# Fitting an antibody to a Rhizobium PAS domain

The surface this antibody Fv covers, on a PAS domain-containing protein from Rhizobium, brings together strands, loops and helical segments. It mixes hydrophobic side chains with polar and charged groups.

Target: MTDPAFDTLKRLRFPLLLVSNEGLIVFASDAAQRVLLGIEIVSMPISCFVFDWERIRPVRKEPAIVDAEIFGRDGEYLAVKAVVFQLRSGGRWLSGLAIGNVDEPVQALR

Starting antibody: VH: EVQLVQSGAEVKKPGSSVKVSCKASGGTFRFISDSWVRQAPGQGLEWMGVIYYRGGVTNYAQKFQGRVTITADESTSTAYMELSSLRSEDTAVYYCARELVGDSGSSYLYWGQGTLVTVSS VL: NFMLTQPHSVSESPGKTVTISCTRSSGSIGSNYVQWYQQRPGSAPTTVIYEYSKRPSGVPDRFSGSIDSSSNSASLTISGLKTEDEADYYCQSSDSSKAAWVFGGGTKLTVL

A model of the two together, with the target as the first chain:
């Protein structure tokens, strides 16, 4: 049984992931699945999709904008802006990752 | 029509190691993961671990942690499972189960034919 | 940290319908997709249902899958039973907290 709020988040048109402390994807919006693999990605390690997760994962309560490096659907390397945040759900802390669109090249961001 | 072909049956002594291979052929596919599952005679299926092709990330069942190593060579479409410190209770058929995505975008597990490993003194 | 429980065996006559249950011991059945595998004697398993209810190409539509949150279970239903359906059937799900698979104990289906 899924939380009704997560049903709503699943249908959002932007890529959203929730990640456990162990680094496993526990929620993925439909948009995230389309961008990253095109299939179900829940239960997969976040490190399959995001380089150096430990560097960018949220360490504070306040949301933060970070530069993230991800693998896209066809294995393409993408440099993106992302928002990282913490969320409490089901008695545990989760790390959130909201992935922005890639319109700028990596060198422009560095 | 993907086919997963595993290496042949092996007879091993207790304390030794075995390495089973699993090669994919028969199409153009994107590999997601390769899991290893074993089945002792007359018993059910037991998951051992997985490797994900993206980043080479592995996860092993607690029971096998420290004894199992799963690797993959994407250039040859081959995955490997090595089990060390073999005991008689490791006698089983070992299966690879590979998740892949075809051109249609569907993915689910395909299974190898199985490899019998017999551990006897 | 959960188990999947299946009946040890079920039997039914050709042409009839059988349902095989797969009950999750803790946490919600809806938290992780359930797959079903068919294993004929002497053969490797094959996937008959994935993601609760989807069929791979080539699996007849008389195979169907469902879940029931009230009993915390998944079910495999085989209608129009044929003698070739005689096999062992396993459910499987994932434990996201351990990145591990969990198999049910298996159900022997006999078609008499």
């Amino acid at each position: 049984m899924t939380d009704p709020a997560f049903d709503t988040l699943k249908r959002l048109r932007f890529p959203l992931l929730l990640v456990s402390n162990e680094g496993l994807i526990v929620f993925a919006s439909d948009a995230a699945q389309r961008v990253l693999l095109g299939i179900e990605i829940v239960s997969m390690p976040i490190s399959c999709f995001v380089f150096d997760w430990e560097r960018i994962r949220p360490v504070r309560k306040e949301p933060a904008i970070v530069d993230a490096e991800i693998f896209g659907r066809d294995g393409e390397y993408l440099a993106v802006k992302a928002v990282v945040f913490q969320l409490r759900s089901g008695g545990r802390w989760l790390s959130g990752l909201a992935i922005g669109n890639v319109d700028e090249p990596v060198q422009a961001l560095r | 029509e993907v086919q997963l072909v595993q290496s042949g049956a092996e007879v091993k002594k207790p304390g030794s190691s075995v390495k089973v291979s699993c090669k994919a052929s028969g199409g153009t596919f994107r590999f997601i993961s390769d899991s290893w599952v074993r089945q002792a005679p007359g018993q059910g299926l037991e998951w051992m671990g997985v490797i994900y092709y993206r980043g080479g990330v592995t996860n092993y069942a607690q029971k096998f942690q420290g004894r199992v190593t799963i690797t993959a060579d994407e250039s040859t479409s081959t995955a490997y499972m090595e089990l060390s410190s073999l005991r008689s209770e490791d006698t089983a058929v070992y299966y690879c189960a590979r998740e892949l995505v075809g051109d249609s975008g569907s993915s689910y597990l395909y299974w190898g034919q199985g490899t019998l490993v017999t551990v006897s003194s | 940290n959960f188990m999947l429980t299946q009946p040890h065996s079920v039997s039914e006559s050709p042409g009839k319908t059988v349902t095989i249950s797969c009950t999750r011991s803790s946490g919600s059945i809806g938290s992780n997709y359930v797959q079903w595998y068919q294993q004929r004697p002497g053969s490797a398993p094959t996937t008959v249902i994935y993601e609760y209810s989807k069929r791979p190409s080539g699996v007849p539509d008389r195979f169907s899958g469902s879940i029931d949150s009230s009993s915390n279970s998944a079910s495999l239903t085989i209608s129009g039973l044929k003698t070739e359906d005689e096999a062992d059937y396993y459910c499987q799900s994932s434990d996201s907290s351990k990145a591990a698979w969990v198999f049910g104990g298996g159900t022997k289906l006999t078609v008499l």

All structures and outcomes here are computed, so the rankings reflect predicted interface scores, not measured affinity. H: and L: mark the antibody's heavy and light chains, target residues have no prefix, and numbering is sequential along each chain. Each design is compared with the working design, the best so far.

## H:R54K

Can lysine replace arginine in CDR-H2? This design scores below the start and is dropped. Arginine hydrogen-bonds to the backbone of L36, G72 and R73 while resting against C48, F49 and F71. Lysine keeps the charge, but the complex cannot be modelled reliably, leaving the cause unclear.

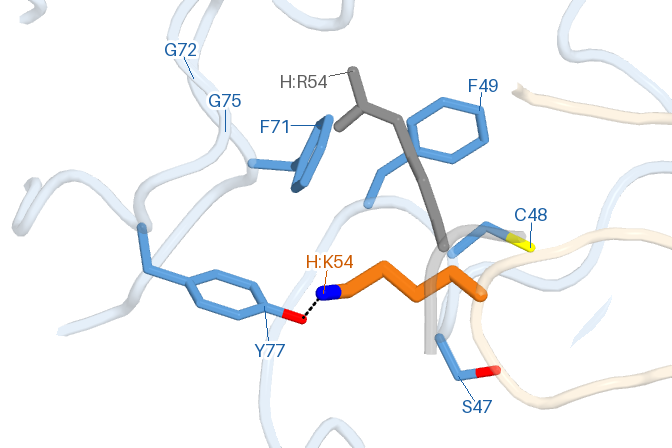
H:R54K near C48, F49, F71 and G72, with the old side chain gray, the new one orange and target residues blue. Only one of the repeated predictions is pictured each time, with dashes for its possible hydrogen bonds; the text follows the consensus of the predictions, so the two can differ.

## L:N32L

What does a hydrophobic residue do in CDR-L1? It is far superior by the score, and this becomes the working design. Asparagine only grazes S43, whereas leucine lies against both V26 and S43, probably burying more nonpolar surface. Elsewhere, L:Y33 gains a hydrogen bond to E40 and contact with V42, L:E51 approaches the like-charged E40, and L:S96 loses its bond to S43.

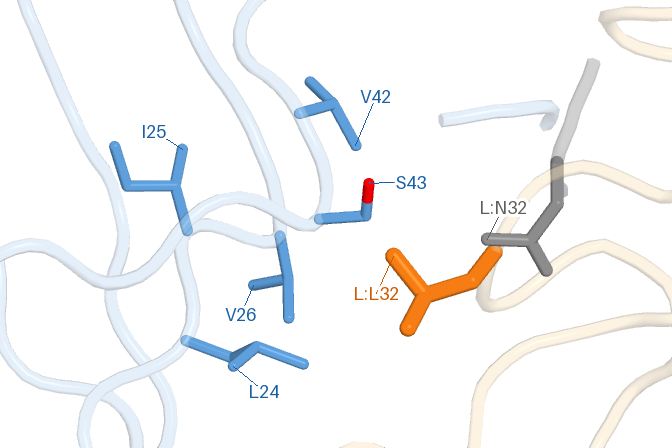
L:N32L beside V26, V42 and S43.

## L:S96P

How does proline fare in CDR-L3? It scores far below the working design. Serine now hydrogen-bonds to R92 and, through its backbone, to S20. Proline has neither a hydroxyl nor a backbone NH, which may explain why no dependable binding arrangement emerges.

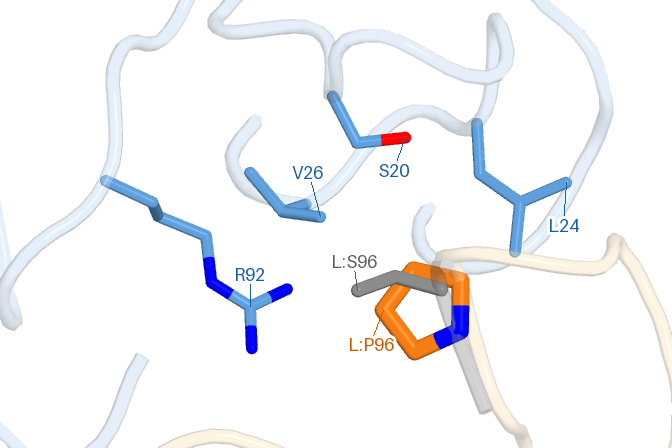
L:S96P laid onto the earlier pose, near S20 and R92.

## H:Y52R + L:G30F

What about arginine in CDR-H2 with phenylalanine in CDR-L1? The pair is far inferior by the score. H:Y52 covers M44, P45 and C48, and L:G30 shares a backbone hydrogen bond with M1. The variant's placement is uncertain; charge on a nonpolar patch or bulk replacing glycine could be responsible.

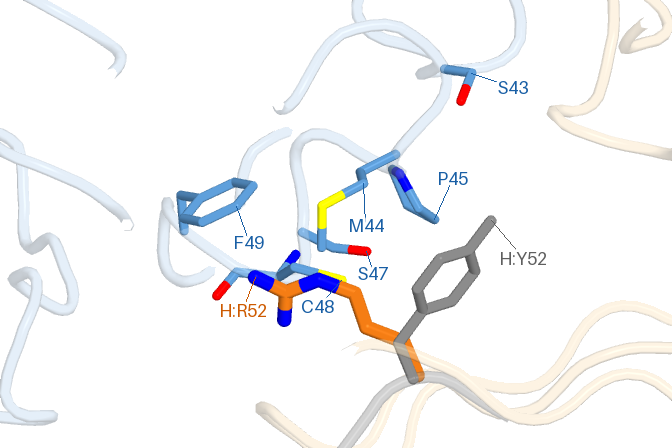
H:Y52R laid onto the earlier pose, near M44, P45 and C48.

## H:Y108R

Does a positive charge at this CDR-H3 position matter? The score is about level, and the substitution is not kept. Neither tyrosine nor arginine touches the target consistently.

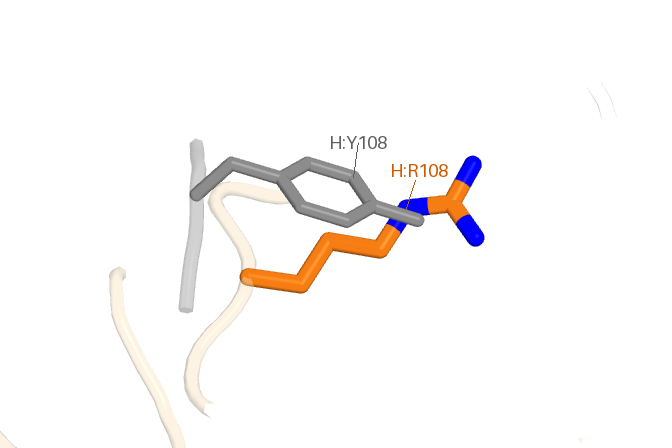
H:Y108R, with no target residue close enough to draw.

## L:L32D + L:S96F

How do aspartate in CDR-L1 and phenylalanine in CDR-L3 combine? They score far below the working design, with no trustworthy model of the complex. One puts charge where leucine meets V26 and S43, and the other replaces the serine bonded to S20 and R92. Either could be costly.

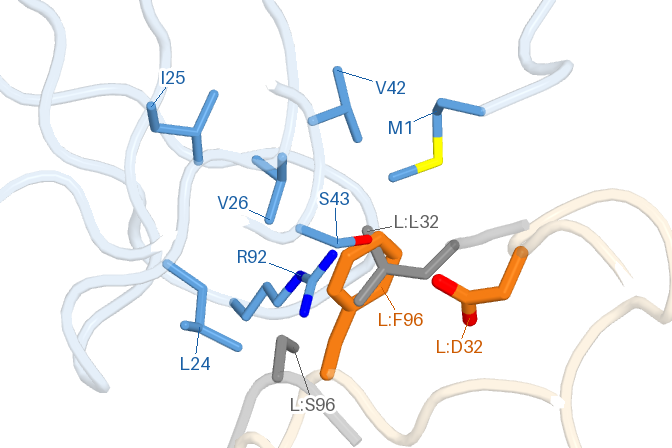
L:L32D + L:S96F with L24, V26, S43 and R92.

## H:Y52F

What happens when this CDR-H2 tyrosine loses its hydroxyl? The design is far inferior by the score. Phenylalanine still covers M44, P45 and C48, although the light chain's L:Y52 loses contact with T2. The contacts do not explain so large a drop.

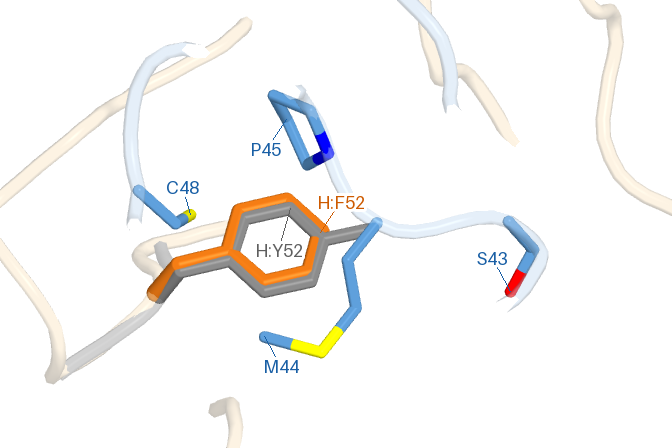
H:Y52F beside M44, P45 and C48.

## H:V57M

Does methionine suit this CDR-H2 position? It scores far below valine, which sits against P45, S47 and C48. The variant has no reliable placement, so a preference for a compact, branched side chain is only an inference.

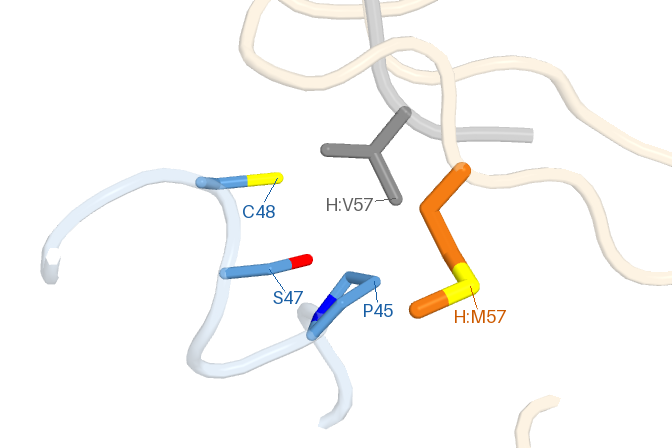
H:V57M beside P45, S47 and C48.

## H:R30P + H:G105A

What comes of restricting the backbone in CDR-H1 and CDR-H3? The result is inferior by the score. Arginine's hydrogen bond to the L37 backbone disappears, and proline makes no lasting contact. Alanine brushes G38 and I39, where glycine brushes only I39. The lost bond is a plausible cause, but neither substitution is tested alone.

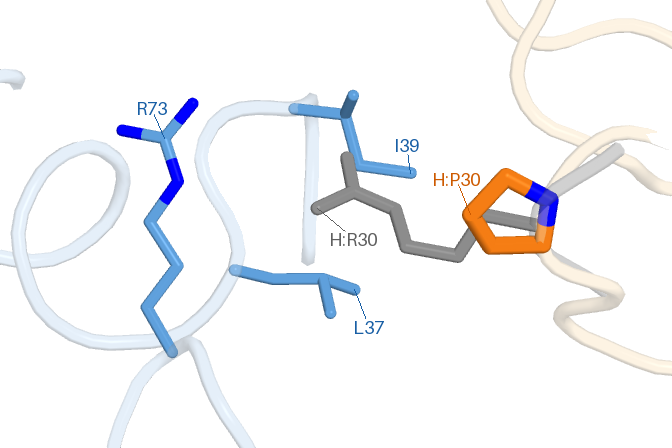
H:R30P near L37, I39 and R73.

## H:I32L + L:A99W

How does leucine in CDR-H1 fare with tryptophan in CDR-L3? Together they score far below the working design. H:I32 nestles against I39 and M44, while L:A99 just reaches L24. Altered branching or added bulk might spoil the fit, but the modelled complex is too uncertain to say.

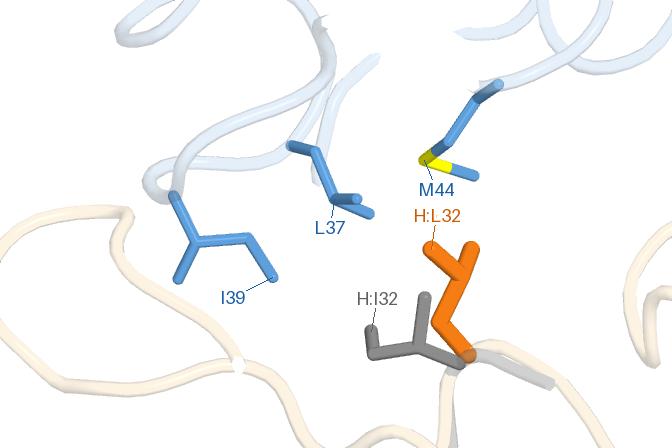
H:I32L laid onto the earlier pose, near L37, I39 and M44.

## H:R54N + H:V101Y

What if CDR-H2 takes a shorter residue and CDR-H3 a larger one? By the score, this is far inferior. Asparagine touches C48 and F71 but lacks arginine's F49 contact and its bonds to the L36, F71 and G72 backbone. Tyrosine keeps valine's I39 contact and adds L37. Meanwhile, H:R30 switches its backbone partner from L37 to R73, and L:Y33 leaves V42. The losses appear to outweigh the added packing.

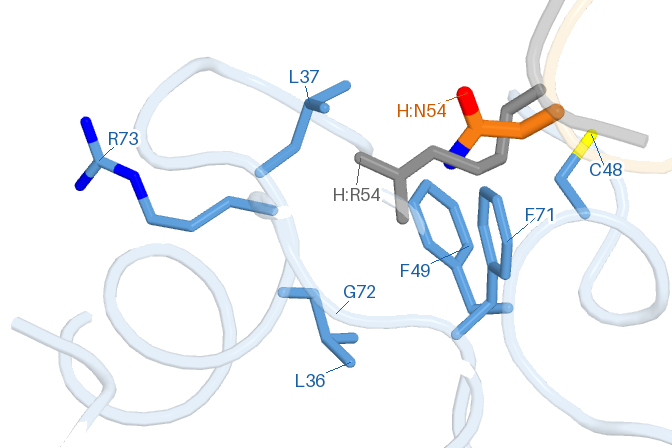
H:R54N among L36, C48, F49, F71 and G72.

## H:R54K + L:S97D

How does the CDR-H2 lysine do alongside an aspartate in CDR-L3? This pair scores above the working design, and both substitutions are kept. Lysine lies along C48, F49 and F71, retaining the bond to the G72 backbone but not those to L36 and F71. Serine at L:97 skims E22, while aspartate also skims R92, whose opposite charge may attract it.

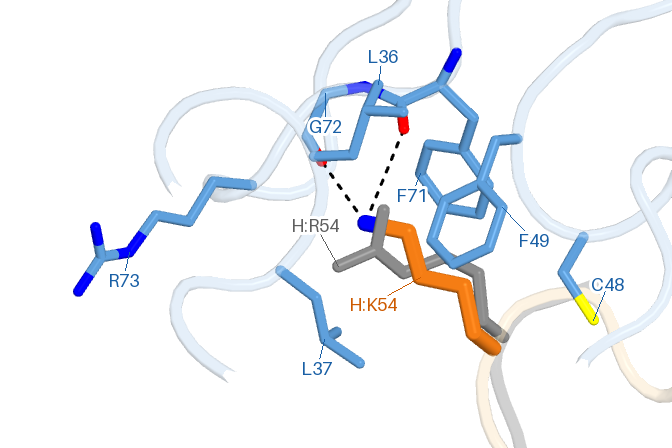
H:R54K among L36, C48, F49, F71 and G72.

## H:E99R + L:S94T

What does reversing a CDR-H3 charge do, together with threonine in CDR-L3? The design is superior by the score, and both carry forward. Glutamate has no persistent target contact, whereas arginine hydrogen-bonds to the backbone of E40. At L:94, a faint contact moves from S43 to L24. Positive charge near the acidic E40 plausibly helps, though the two effects are not separated.

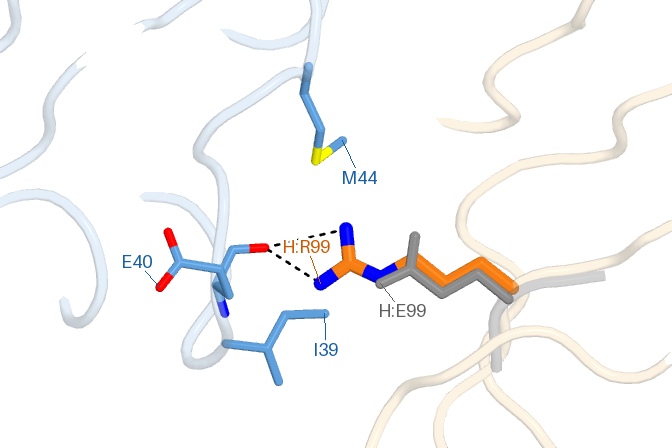
H:E99R near I39, E40 and M44.

## H:K54R

Does restoring the CDR-H2 arginine change anything? The two designs score about the same, so lysine stays. Both residues contact C48, F49 and F71 and bond to the F71 and G72 backbone; arginine's extra bond to L36 brings no evident benefit. This suggests that L:S97D drives the earlier paired gain, although the background has since changed.

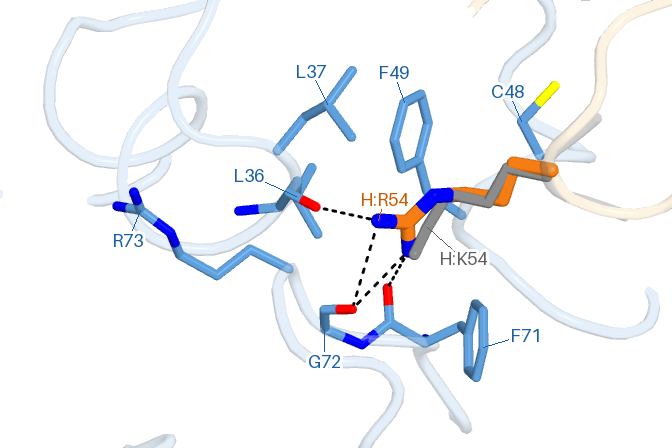
H:K54R among L36, C48, F49, F71 and G72.

## H:Y52L

Can leucine stand in for an aromatic ring in CDR-H2? It scores far below tyrosine. The packing over M44, P45 and C48 gives way to an unreliable placement. Taken with the phenylalanine result, this suggests that hydrophobicity alone is insufficient.

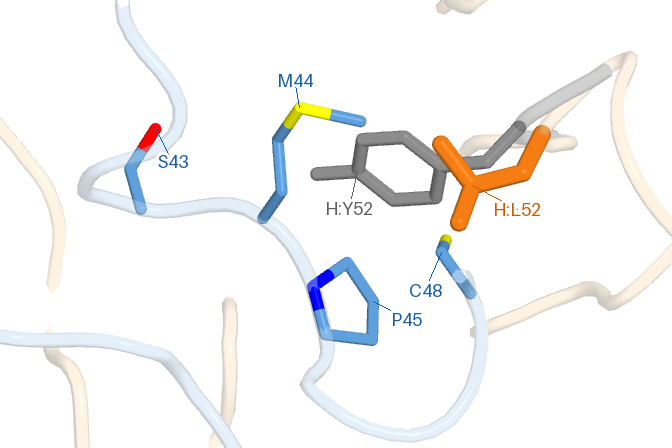
H:Y52L laid onto the earlier pose, near M44, P45 and C48.

## L:L32A + L:A99L

What if leucine and alanine trade places between CDR-L1 and CDR-L3? The exchange is far inferior by the score. Alanine at L:32 loses V26 and S43, while leucine at L:99 meets L24, as alanine already does. The lost packing is the likelier cause, consistent with the gain from L:N32L.

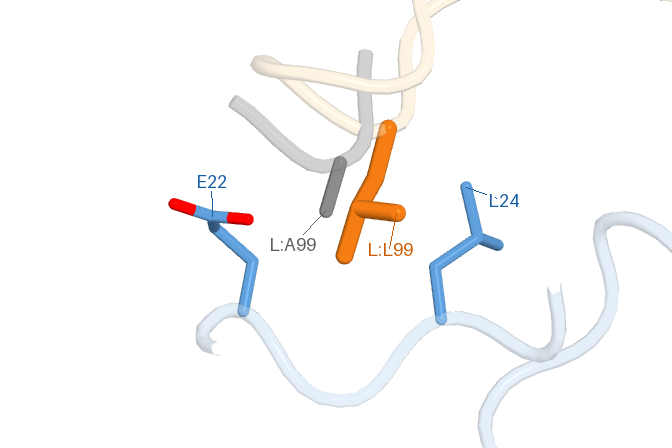
L:A99L beside E22 and L24.

## H:K54V + H:R99K

How do valine in CDR-H2 and lysine in CDR-H3 fare? They score below the working design. Valine keeps C48 and F71 but loses F49 and the bonds to the F71 and G72 backbone. Lysine at H:99 loses arginine's bond to E40. Shorter reach at either position could account for the decline.

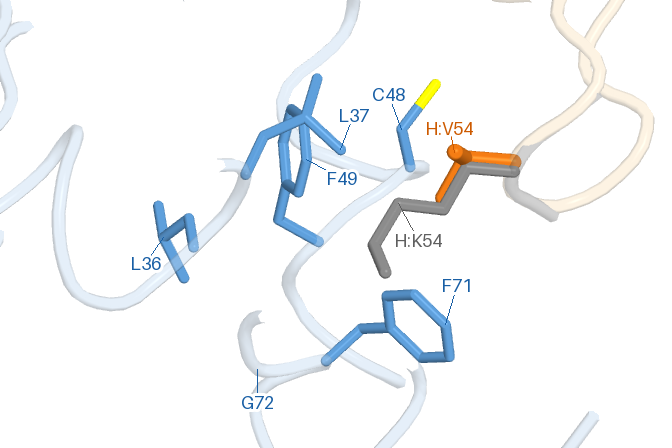
H:K54V among C48, F49, F71 and G72.

## What the predictions favor

The best design carries L:N32L + H:R54K + L:S97D + H:E99R + L:S94T. It scores far above the start, and its interface is predicted with confidence.

Final antibody: VH: EVQLVQSGAEVKKPGSSVKVSCKASGGTFRFISDSWVRQAPGQGLEWMGVIYYKGGVTNYAQKFQGRVTITADESTSTAYMELSSLRSEDTAVYYCARRLVGDSGSSYLYWGQGTLVTVSS VL: NFMLTQPHSVSESPGKTVTISCTRSSGSIGSLYVQWYQQRPGSAPTTVIYEYSKRPSGVPDRFSGSIDSSSNSASLTISGLKTEDEADYYCQSTDSDKAAWVFGGGTKLTVL

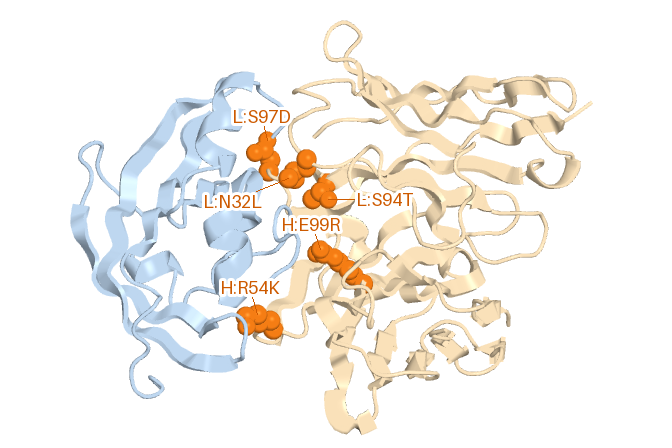
The final complex, with the target pale blue, the antibody pale orange and side chains that differ from the start as orange spheres.

The predictions favor closely fitted packing. The clearest cases are leucine at L:32, against V26 and S43, and tyrosine at H:52, over M44, P45 and C48, with a compact valine nearby at H:57. H:I32 and H:V101 cover I39, though neither is varied alone.

Long, basic side chains appear suited to reaching the target's backbone: lysine or arginine at H:54 for F71 and G72, interchangeable in the final background but not at the start, and arginine at H:30 and H:99 for L37 and E40. R92 takes polar partners, with a hydrogen bond from L:S96 and, in the final model, a salt bridge from L:D97. Support for H:R30, H:R99 and L:D97 comes from paired substitutions.

The scores argue against replacing H:Y52, even with phenylalanine, and against methionine at H:57 or proline at L:96. Less directly, they discourage short side chains at H:54, small or acidic ones at L:32, and bulky ones at L:30, L:96 and L:99.